The target was a virulence RhuM family protein from Bacteroidota.

Target sequence: MEQNEKIVIYQTADGQTRIDVKLENDTVWLSQSQMAELFQTDRTSILKHIKNIYKSSELEENATCAIFAQVRSEGKRTIRRNIPYYNLDVIISVGYRVNSLRGTQFRIWANQVLNARRSYADDSREPHGRDGHDGQGYCQSH

Starting minibinder sequence: MSEQEREQLIGFIMGLLDILIKNGLIKEVNKTSEEIEEILESKSDEELMKIMFEFLKILSSEPNQ

Backbone model:
């Protein structure tokens, strides 16, 4: 149900579908290479962060990593490659570990996601509903 | 969100949109960066959060290439 045609940011060429790619699930799964692109860092750094996340038991690998069979048509045969993909929890944790501008910007969104999860579960108070215009220099970088 | 935080989130969304276009996941939008940024600046905090998640879901398309 389209509320408004002002959504022109990602309108497709046919003007009907805002998303040209079919989304099968409501979950987010990204590969190491996709995270490297998202955060503008190298894949080796992404891999190191993921290993540290699992070594520290911050997240459980069985619950947060899925191996997707990548099926490629090379014209003459089908090639299967098993590529690990990581869910949103891992993506957020990686976002907190990267030292890039993209990582810093991502964490603003991630903080709101995490706060919303807390409000949903506990809803006892508003985390920060102040006057919103608090450019007080006390906000510290990472 | 503070004004500064909104500016940073909008910056990320702009970068993510570029990734989606470059990877062929979204067809090129016939608008300048300034026009798109102005549209994003008109959105509420909640709308920006939803746009960000929608873009992430587009990037998350099933691995098939």

All structures and binding effects described here were predicted by computation, not measured in a laboratory.

The first trial changed binder glutamate 5 to valine, and the mutant was predicted to bind far less avidly than the starting design. Glu5, on the binder's first helix, had rested against target Ile108. With valine, the binder could not be placed reliably, so no new contacts could be assigned. Valine's shorter reach and poorer fit to a helix may have contributed. The starting design remained the template, the best design so far and the basis for the next trial.

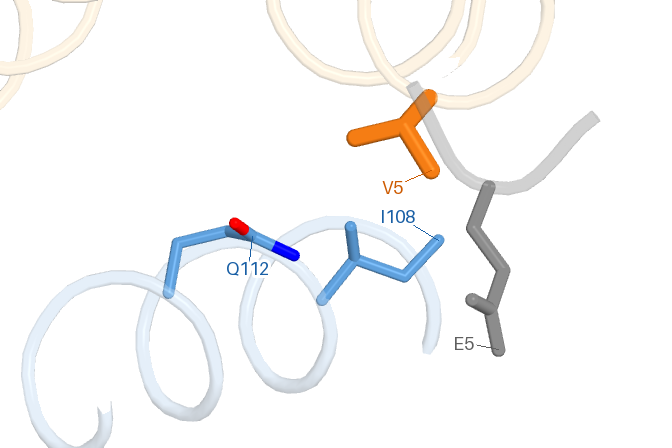
Glutamate 5 to valine beside target Ile108 and Gln112, with the old side chain in gray, the new one in orange and target residues in blue. Dashes in these pictures mark polar contacts in a single prediction; the text goes by what most predictions agree on, which may be fewer bonds.

Changing methionine 1 to leucine weakened predicted binding and was not kept. Both residues lay against target Gln112, but the binder shifted, and its Pro63 lost contact with target Tyr85. The branched leucine may have seated differently from the flexible methionine, with consequences at the other end of the chain.

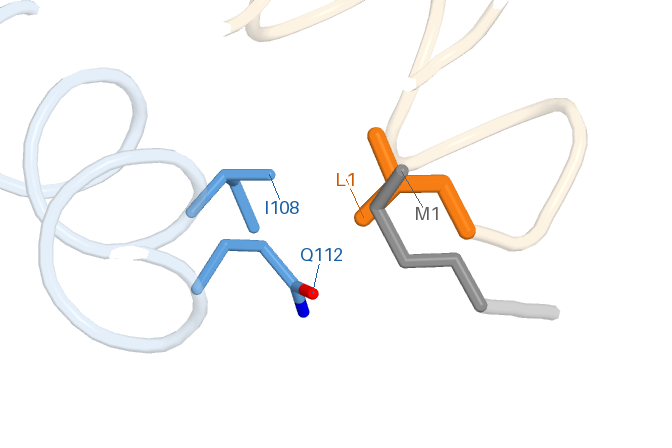
Methionine 1 to leucine, with target Ile108 and Gln112.

Were phenylalanine 12 changed to tyrosine, the models indicated, binding would probably be severely compromised. Binder Phe12 had nestled among target Leu38, Arg102, Gln105 and Phe106, whereas the variant had no dependable binding arrangement. Tyrosine adds only a hydroxyl group, which suggested that this pocket lacked either room or a hydrogen-bonding partner for it. Phenylalanine was retained.

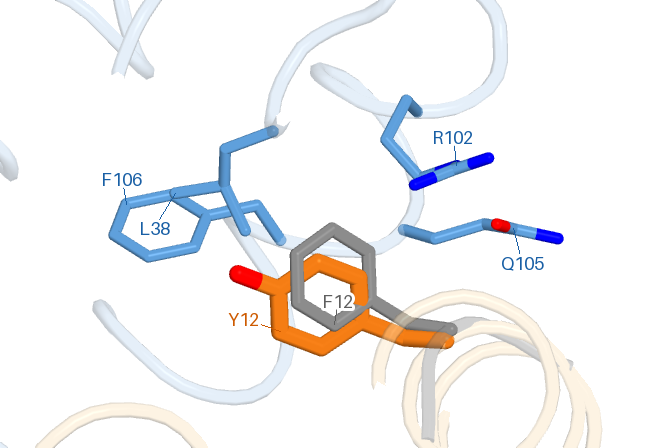
Phenylalanine 12 to tyrosine, overlaid on the template's pose among target Leu38, Arg102, Gln105 and Phe106.

The lysine 27 to alanine mutant was expected to bind about as well as the template and was not adopted. Lys27, in a binder loop, had only grazed target Ala13, and alanine made no lasting contact. The binder also moved, losing the hydrogen bond from its Gln8 to target Gln105. Neither that bond nor the lysine appeared to contribute much.

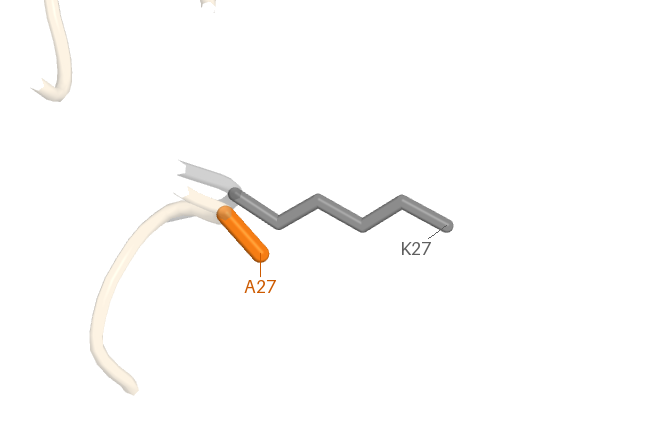
Lysine 27 to alanine, with the template overlaid on the variant's pose.

Together, glutamate 3 to glutamine, methionine 52 to isoleucine and proline 63 to methionine improved predicted binding. Binder position 3 had no stable target contact before or after. On the third helix, Ile52 kept methionine's contact with target Trp109 but not with Phe106, while Met63 reached target Trp29 as well as the Tyr85 that proline had touched. As the binder resettled, its Leu9 met target Ile108 and its Glu62 formed a hydrogen bond to target Gln34. A flexible methionine spreading over aromatic rings was a plausible source of the gain, although no substitution was tested alone. All three entered the template.

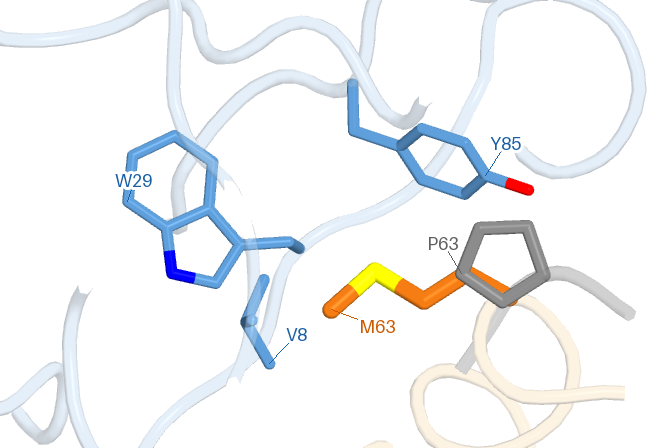
Proline 63 to methionine near target Trp29 and Tyr85, with the earlier binder overlaid on the new pose.

If glycine 11 to glutamate, glycine 15 to proline and phenylalanine 53 to glutamine were combined, binding was predicted to be severely compromised. Binder positions 11 and 15 still only brushed target Gln105 and Arg102, respectively. Phe53 had lain against target Val28 and Trp109, and glutamine kept Trp109 but exchanged Val28 for Leu23. Binder Met49 and Lys50 gained contacts with target Val113 and Val21, respectively, while Glu62 lost its hydrogen bond. Proline could have distorted the first helix, and glutamine could have covered the nonpolar surface poorly, but the trial did not separate these effects. The set was discarded.

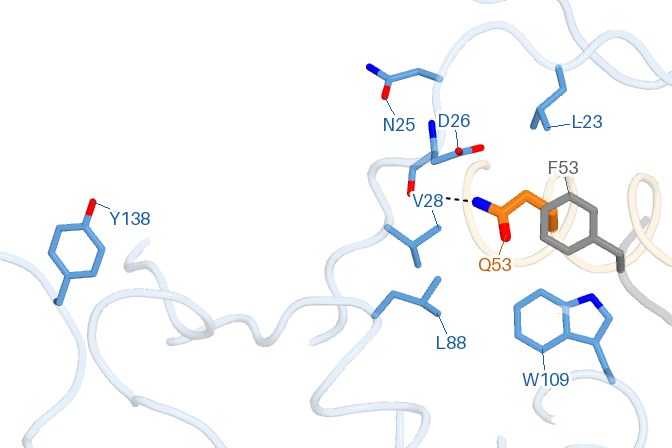
Phenylalanine 53 to glutamine, with target Leu23, Asp26, Val28 and Trp109.

The mutant combining asparagine 23 to histidine, methionine 63 to threonine and asparagine 64 to tryptophan was expected to bind much as the template did. His23 preserved the hydrogen bond to target Glu37 and also leaned against that residue. Thr63 touched target Gln70 instead of Trp29 and Tyr85, and position 64 moved from target Lys6 to Gln34 and Glu37. Binder Lys22 gained a salt bridge to target Glu37, but binder Glu62 lost its bond to target Gln34. Gains and losses may have cancelled, and the template was unchanged.

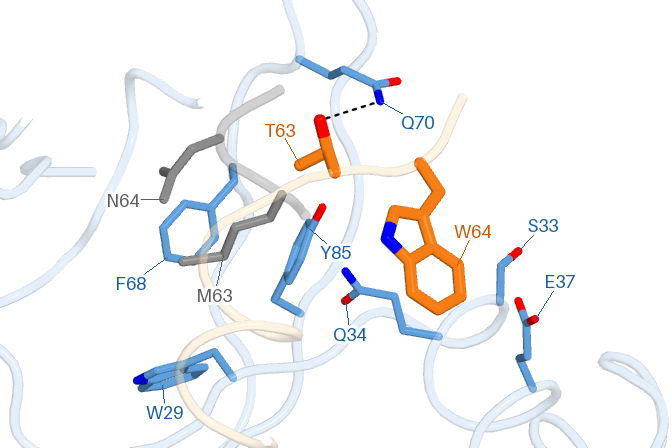
Methionine 63 to threonine and asparagine 64 to tryptophan, with target Trp29, Gln34, Glu37, Gln70 and Tyr85.

Asparagine 23 to lysine improved modelled binding. At this position on the first helix, a neutral hydrogen bond to target Glu37 became a salt bridge, and an accompanying shift brought binder Leu16 against target Leu38. The long, positively charged lysine probably complemented the carboxylate better than asparagine had, and the added leucine contact may also have helped. Because this substitution was made alone, the gain could be assigned to it. Lys23 was carried into the template.

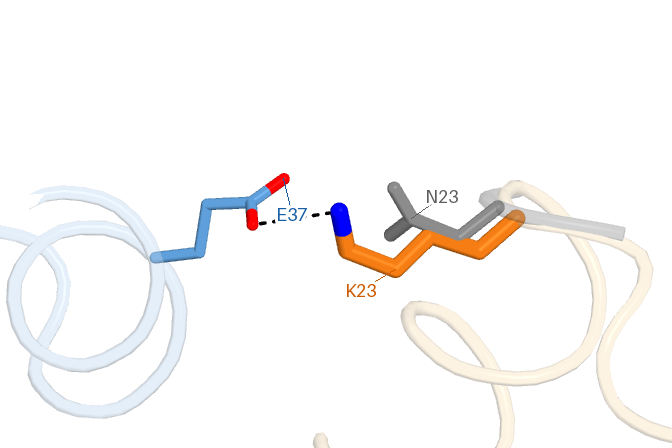
Asparagine 23 to lysine beside target Glu37, with the earlier binder overlaid on the new pose.

Were isoleucine 51 changed to tyrosine, binding would be essentially untouched, according to the prediction. Binder Ile51 had only skimmed target Ile19, whereas the larger tyrosine rested on target Ile9. In the shifted complex, binder Ile26 met target Tyr10, binder Ile39 met target Ile9, and the backbones of binder Lys27 and target Gln11 formed a hydrogen bond. The contacts did not explain why these additions brought no benefit. Isoleucine was retained.

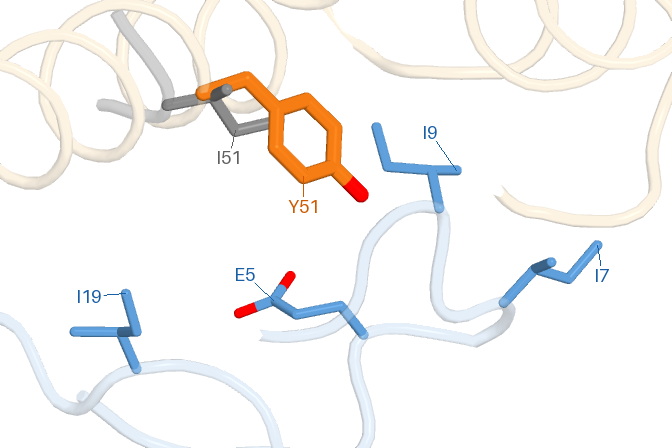
Isoleucine 51 to tyrosine, with target Ile7, Ile9 and Ile19.

The isoleucine 19 to tyrosine mutant was predicted to bind far less avidly than the template and was set aside. Either side chain lay against target Glu37, but with tyrosine the binder lost both the Lys23 salt bridge and the contact between its Leu16 and target Leu38. A new contact from binder Met49 to target Val113 did not compensate. The bulky ring probably displaced this stretch of the first helix from its partners.

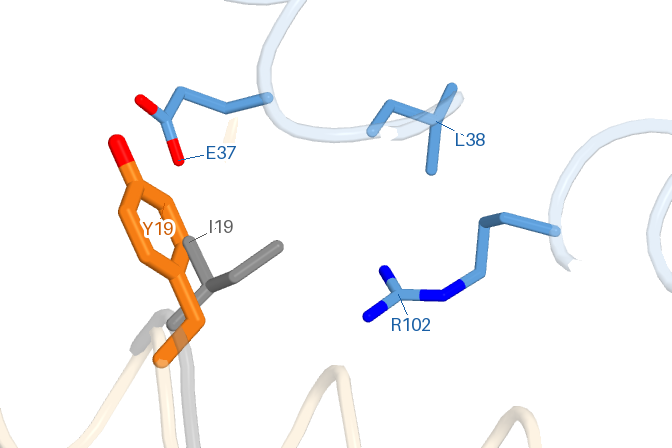
Isoleucine 19 to tyrosine, with target Glu37, Leu38 and Arg102.

Combining glutamate 5 to aspartate, phenylalanine 12 to tyrosine and methionine 49 to leucine greatly weakened computed binding. Asp5 still touched target Ile108, and Leu49 preserved the contacts with target Trp109 and Gln112, including the backbone hydrogen bond to the tryptophan. Tyr12 stayed against target Arg102, Gln105 and Phe106, but both it and binder Leu16 lost target Leu38, while binder Phe53 gained target Leu23. Given its earlier effect alone, tyrosine was the likeliest cause, although the other substitutions could have contributed. None was kept.

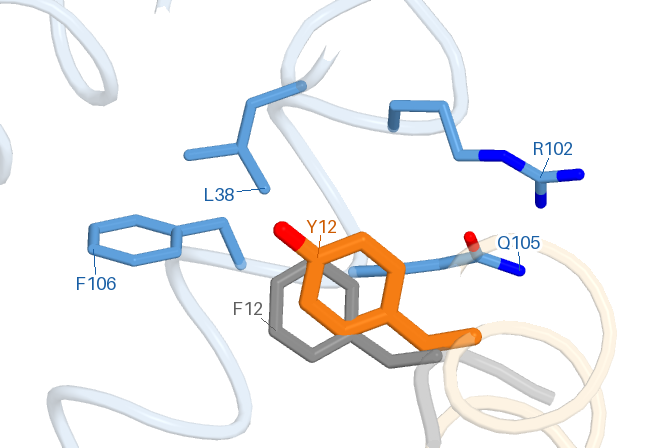
Phenylalanine 12 to tyrosine, with target Leu38, Arg102, Gln105 and Phe106.

If lysine 31 to asparagine, isoleucine 36 to glutamine and glutamate 62 to asparagine were introduced, the models suggested, binding would be compromised. Binder positions 31 and 36, previously without lasting target contacts, came just within reach of target Thr12 and Tyr10, respectively. Asn62 only brushed target Gln34 and Tyr85, losing glutamate's hydrogen bond to Gln34, and binder Leu16 parted from target Leu38. The shorter side chain at 62 or a loss of nonpolar support in the second helix at 36 might have been responsible. The template stood.

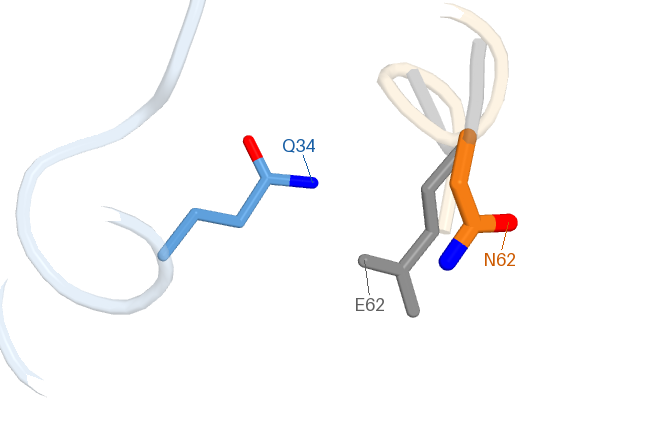
Glutamate 62 to asparagine beside target Gln34.

The mutant carrying leucine 40 to phenylalanine, methionine 49 to leucine and phenylalanine 53 to asparagine was expected to bind less avidly than the template. Binder position 40 stayed off the interface, and Leu49 again reproduced methionine's contacts. The template's Phe53 had covered target Asp26, Val28 and Trp109, whereas the small, polar asparagine scarcely reached Trp109. Binder Val29 gained a contact with target Ile9. Loss of the aromatic ring was the most evident explanation and agreed with the glutamine trial, though neither trial isolated it. These substitutions were dropped.

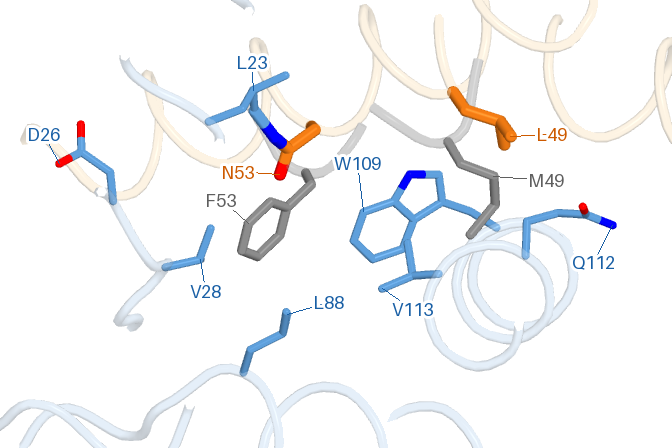
Phenylalanine 53 to asparagine and methionine 49 to leucine, with target Asp26, Val28, Trp109 and Gln112.

Glutamine 8 to alanine had no appreciable effect on predicted binding. Binder Gln8 had formed a hydrogen bond to target Gln105 and lain against both that residue and Ile108. Alanine kept only a simple contact with Gln105. As the lysine 27 trial had suggested, the hydrogen bond seemed dispensable, perhaps because water could satisfy the same groups. The template kept glutamine.

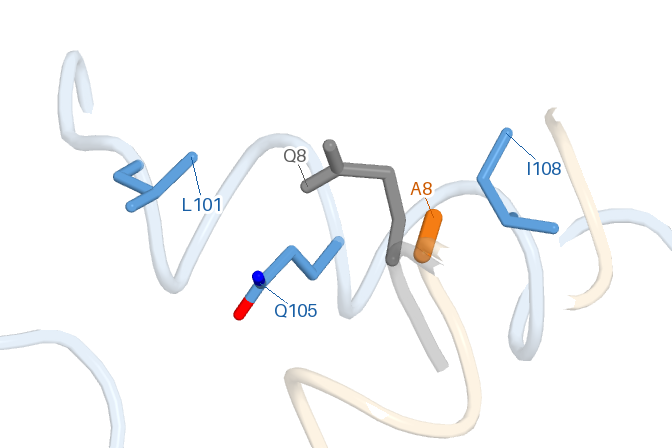
Glutamine 8 to alanine, with target Leu101, Gln105 and Ile108.

Were phenylalanine 12 changed to proline, the calculations indicated, binding would probably be severely compromised. The substitution removed the ring that had sat among target Leu38, Arg102, Gln105 and Phe106, and no reliable complex emerged. Proline also lacks the backbone amide hydrogen used within a helix, so it may have both emptied the pocket and bent the binder. It was rejected.

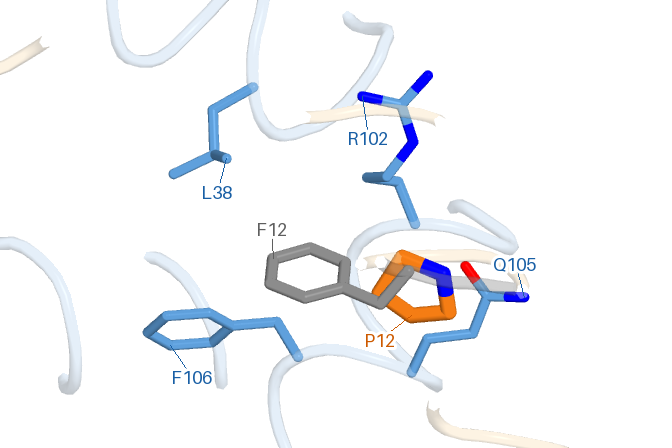
Phenylalanine 12 to proline, overlaid on the template's pose among target Leu38, Arg102, Gln105 and Phe106.

The mutant with glutamine 8 to alanine, phenylalanine 12 to glutamine and valine 29 to lysine was predicted to bind far less avidly than the template and was not pursued. Its position on the target was too uncertain to define contacts. Ala8 had been tolerated alone, and Val29, in a binder loop, had made no persistent target contact. This pointed to the replacement of a nonpolar ring by a polar amide beside target Leu38 and Phe106, without excluding an effect of Lys29.

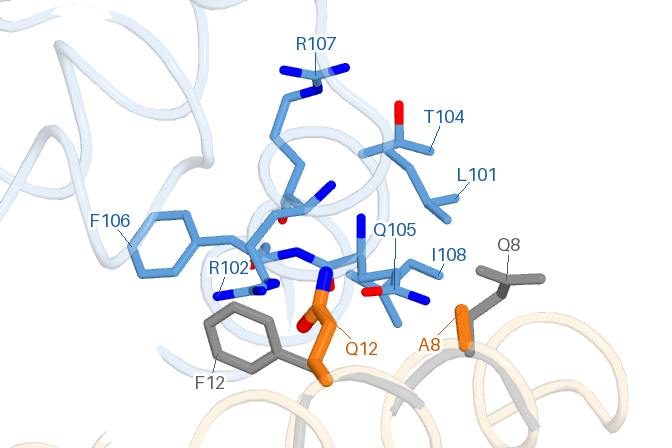
Phenylalanine 12 to glutamine and glutamine 8 to alanine, overlaid on the template's pose near target Arg102, Gln105, Phe106 and Ile108.

Glycine 15 to tryptophan, lysine 57 to isoleucine and serine 60 to isoleucine together greatly weakened predicted binding, and the variant could not be positioned with confidence. In the template, Gly15 had lightly touched target Arg102, and Lys57 had skirted target Asp26, Thr27 and Val28. Binder Ser60 had sat against target Val28 and formed a hydrogen bond to the backbone of target Trp29. An isoleucine side chain cannot make that bond, and tryptophan may have been too large for the space at 15, but the individual effects were unresolved. None was adopted.

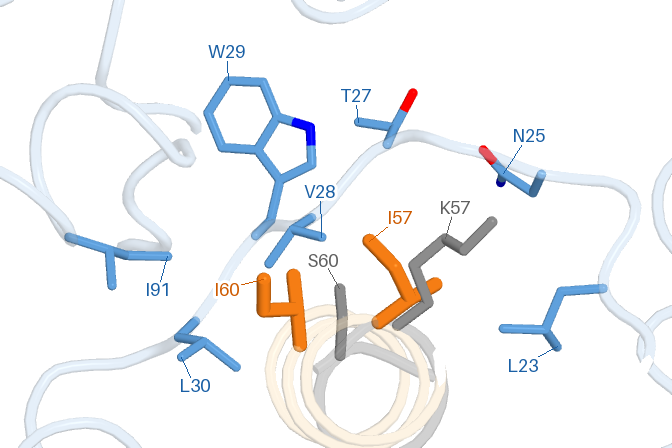
Lysine 57 to isoleucine and serine 60 to isoleucine, overlaid on the template's pose near target Thr27, Val28 and Trp29.

The best design overall carried glutamate 3 to glutamine, asparagine 23 to lysine, methionine 52 to isoleucine and proline 63 to methionine. It was predicted to bind far better than the starting design, and its interface was modelled with confidence.

Final sequence: MSQQEREQLIGFIMGLLDILIKKGLIKEVNKTSEEIEEILESKSDEELMKIIFEFLKILSSEMNQ

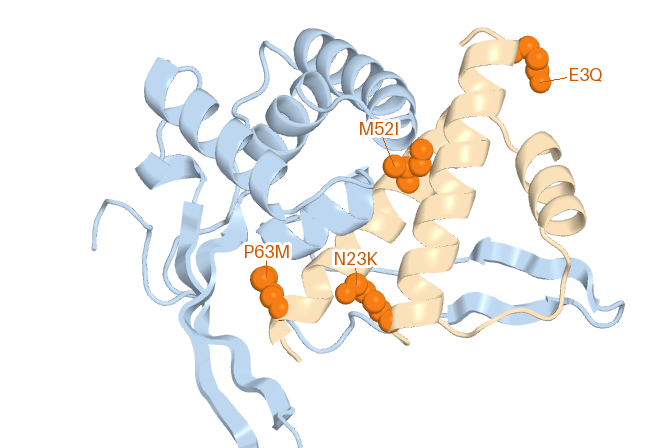
The final complex, with the target in pale blue, the binder in pale orange and side chains that differ from the start as orange spheres.

Overall, the predictions favored a largely nonpolar binding face on the first and third helices. On the first, they favored phenylalanine at 12 against target Leu38 and Phe106, leucine at 16 against target Leu38, and a compact isoleucine at 19 with a positively charged lysine at 23 beside target Glu37. Target Trp109 was surrounded by binder Leu9, Met49, Ile52, Phe53 and Leu56, all nonpolar. Farther along the third helix, the favored design used Ser60 and Glu62 for hydrogen bonds to target Trp29 and Gln34, respectively, Leu59 against target Leu30, and a flexible Met63 across target Trp29, Phe68 and Tyr85. Support for these third-helix choices came only from combined substitutions or modelled contacts, and the interface leucines were never varied.

The predictions disfavored every replacement tried at binder position 12, even tyrosine, as well as tyrosine at 19, valine at 5 and leucine at 1. Less directly, they argued against polar amides at 53, proline or tryptophan at 15, and loss of the serine at 60. They were largely indifferent to trimming positions 8 and 27 or adding contacts through tyrosine at 51, and instead favored a close nonpolar fit at target Leu38, Phe106 and Trp109 together with a complementary charge at target Glu37.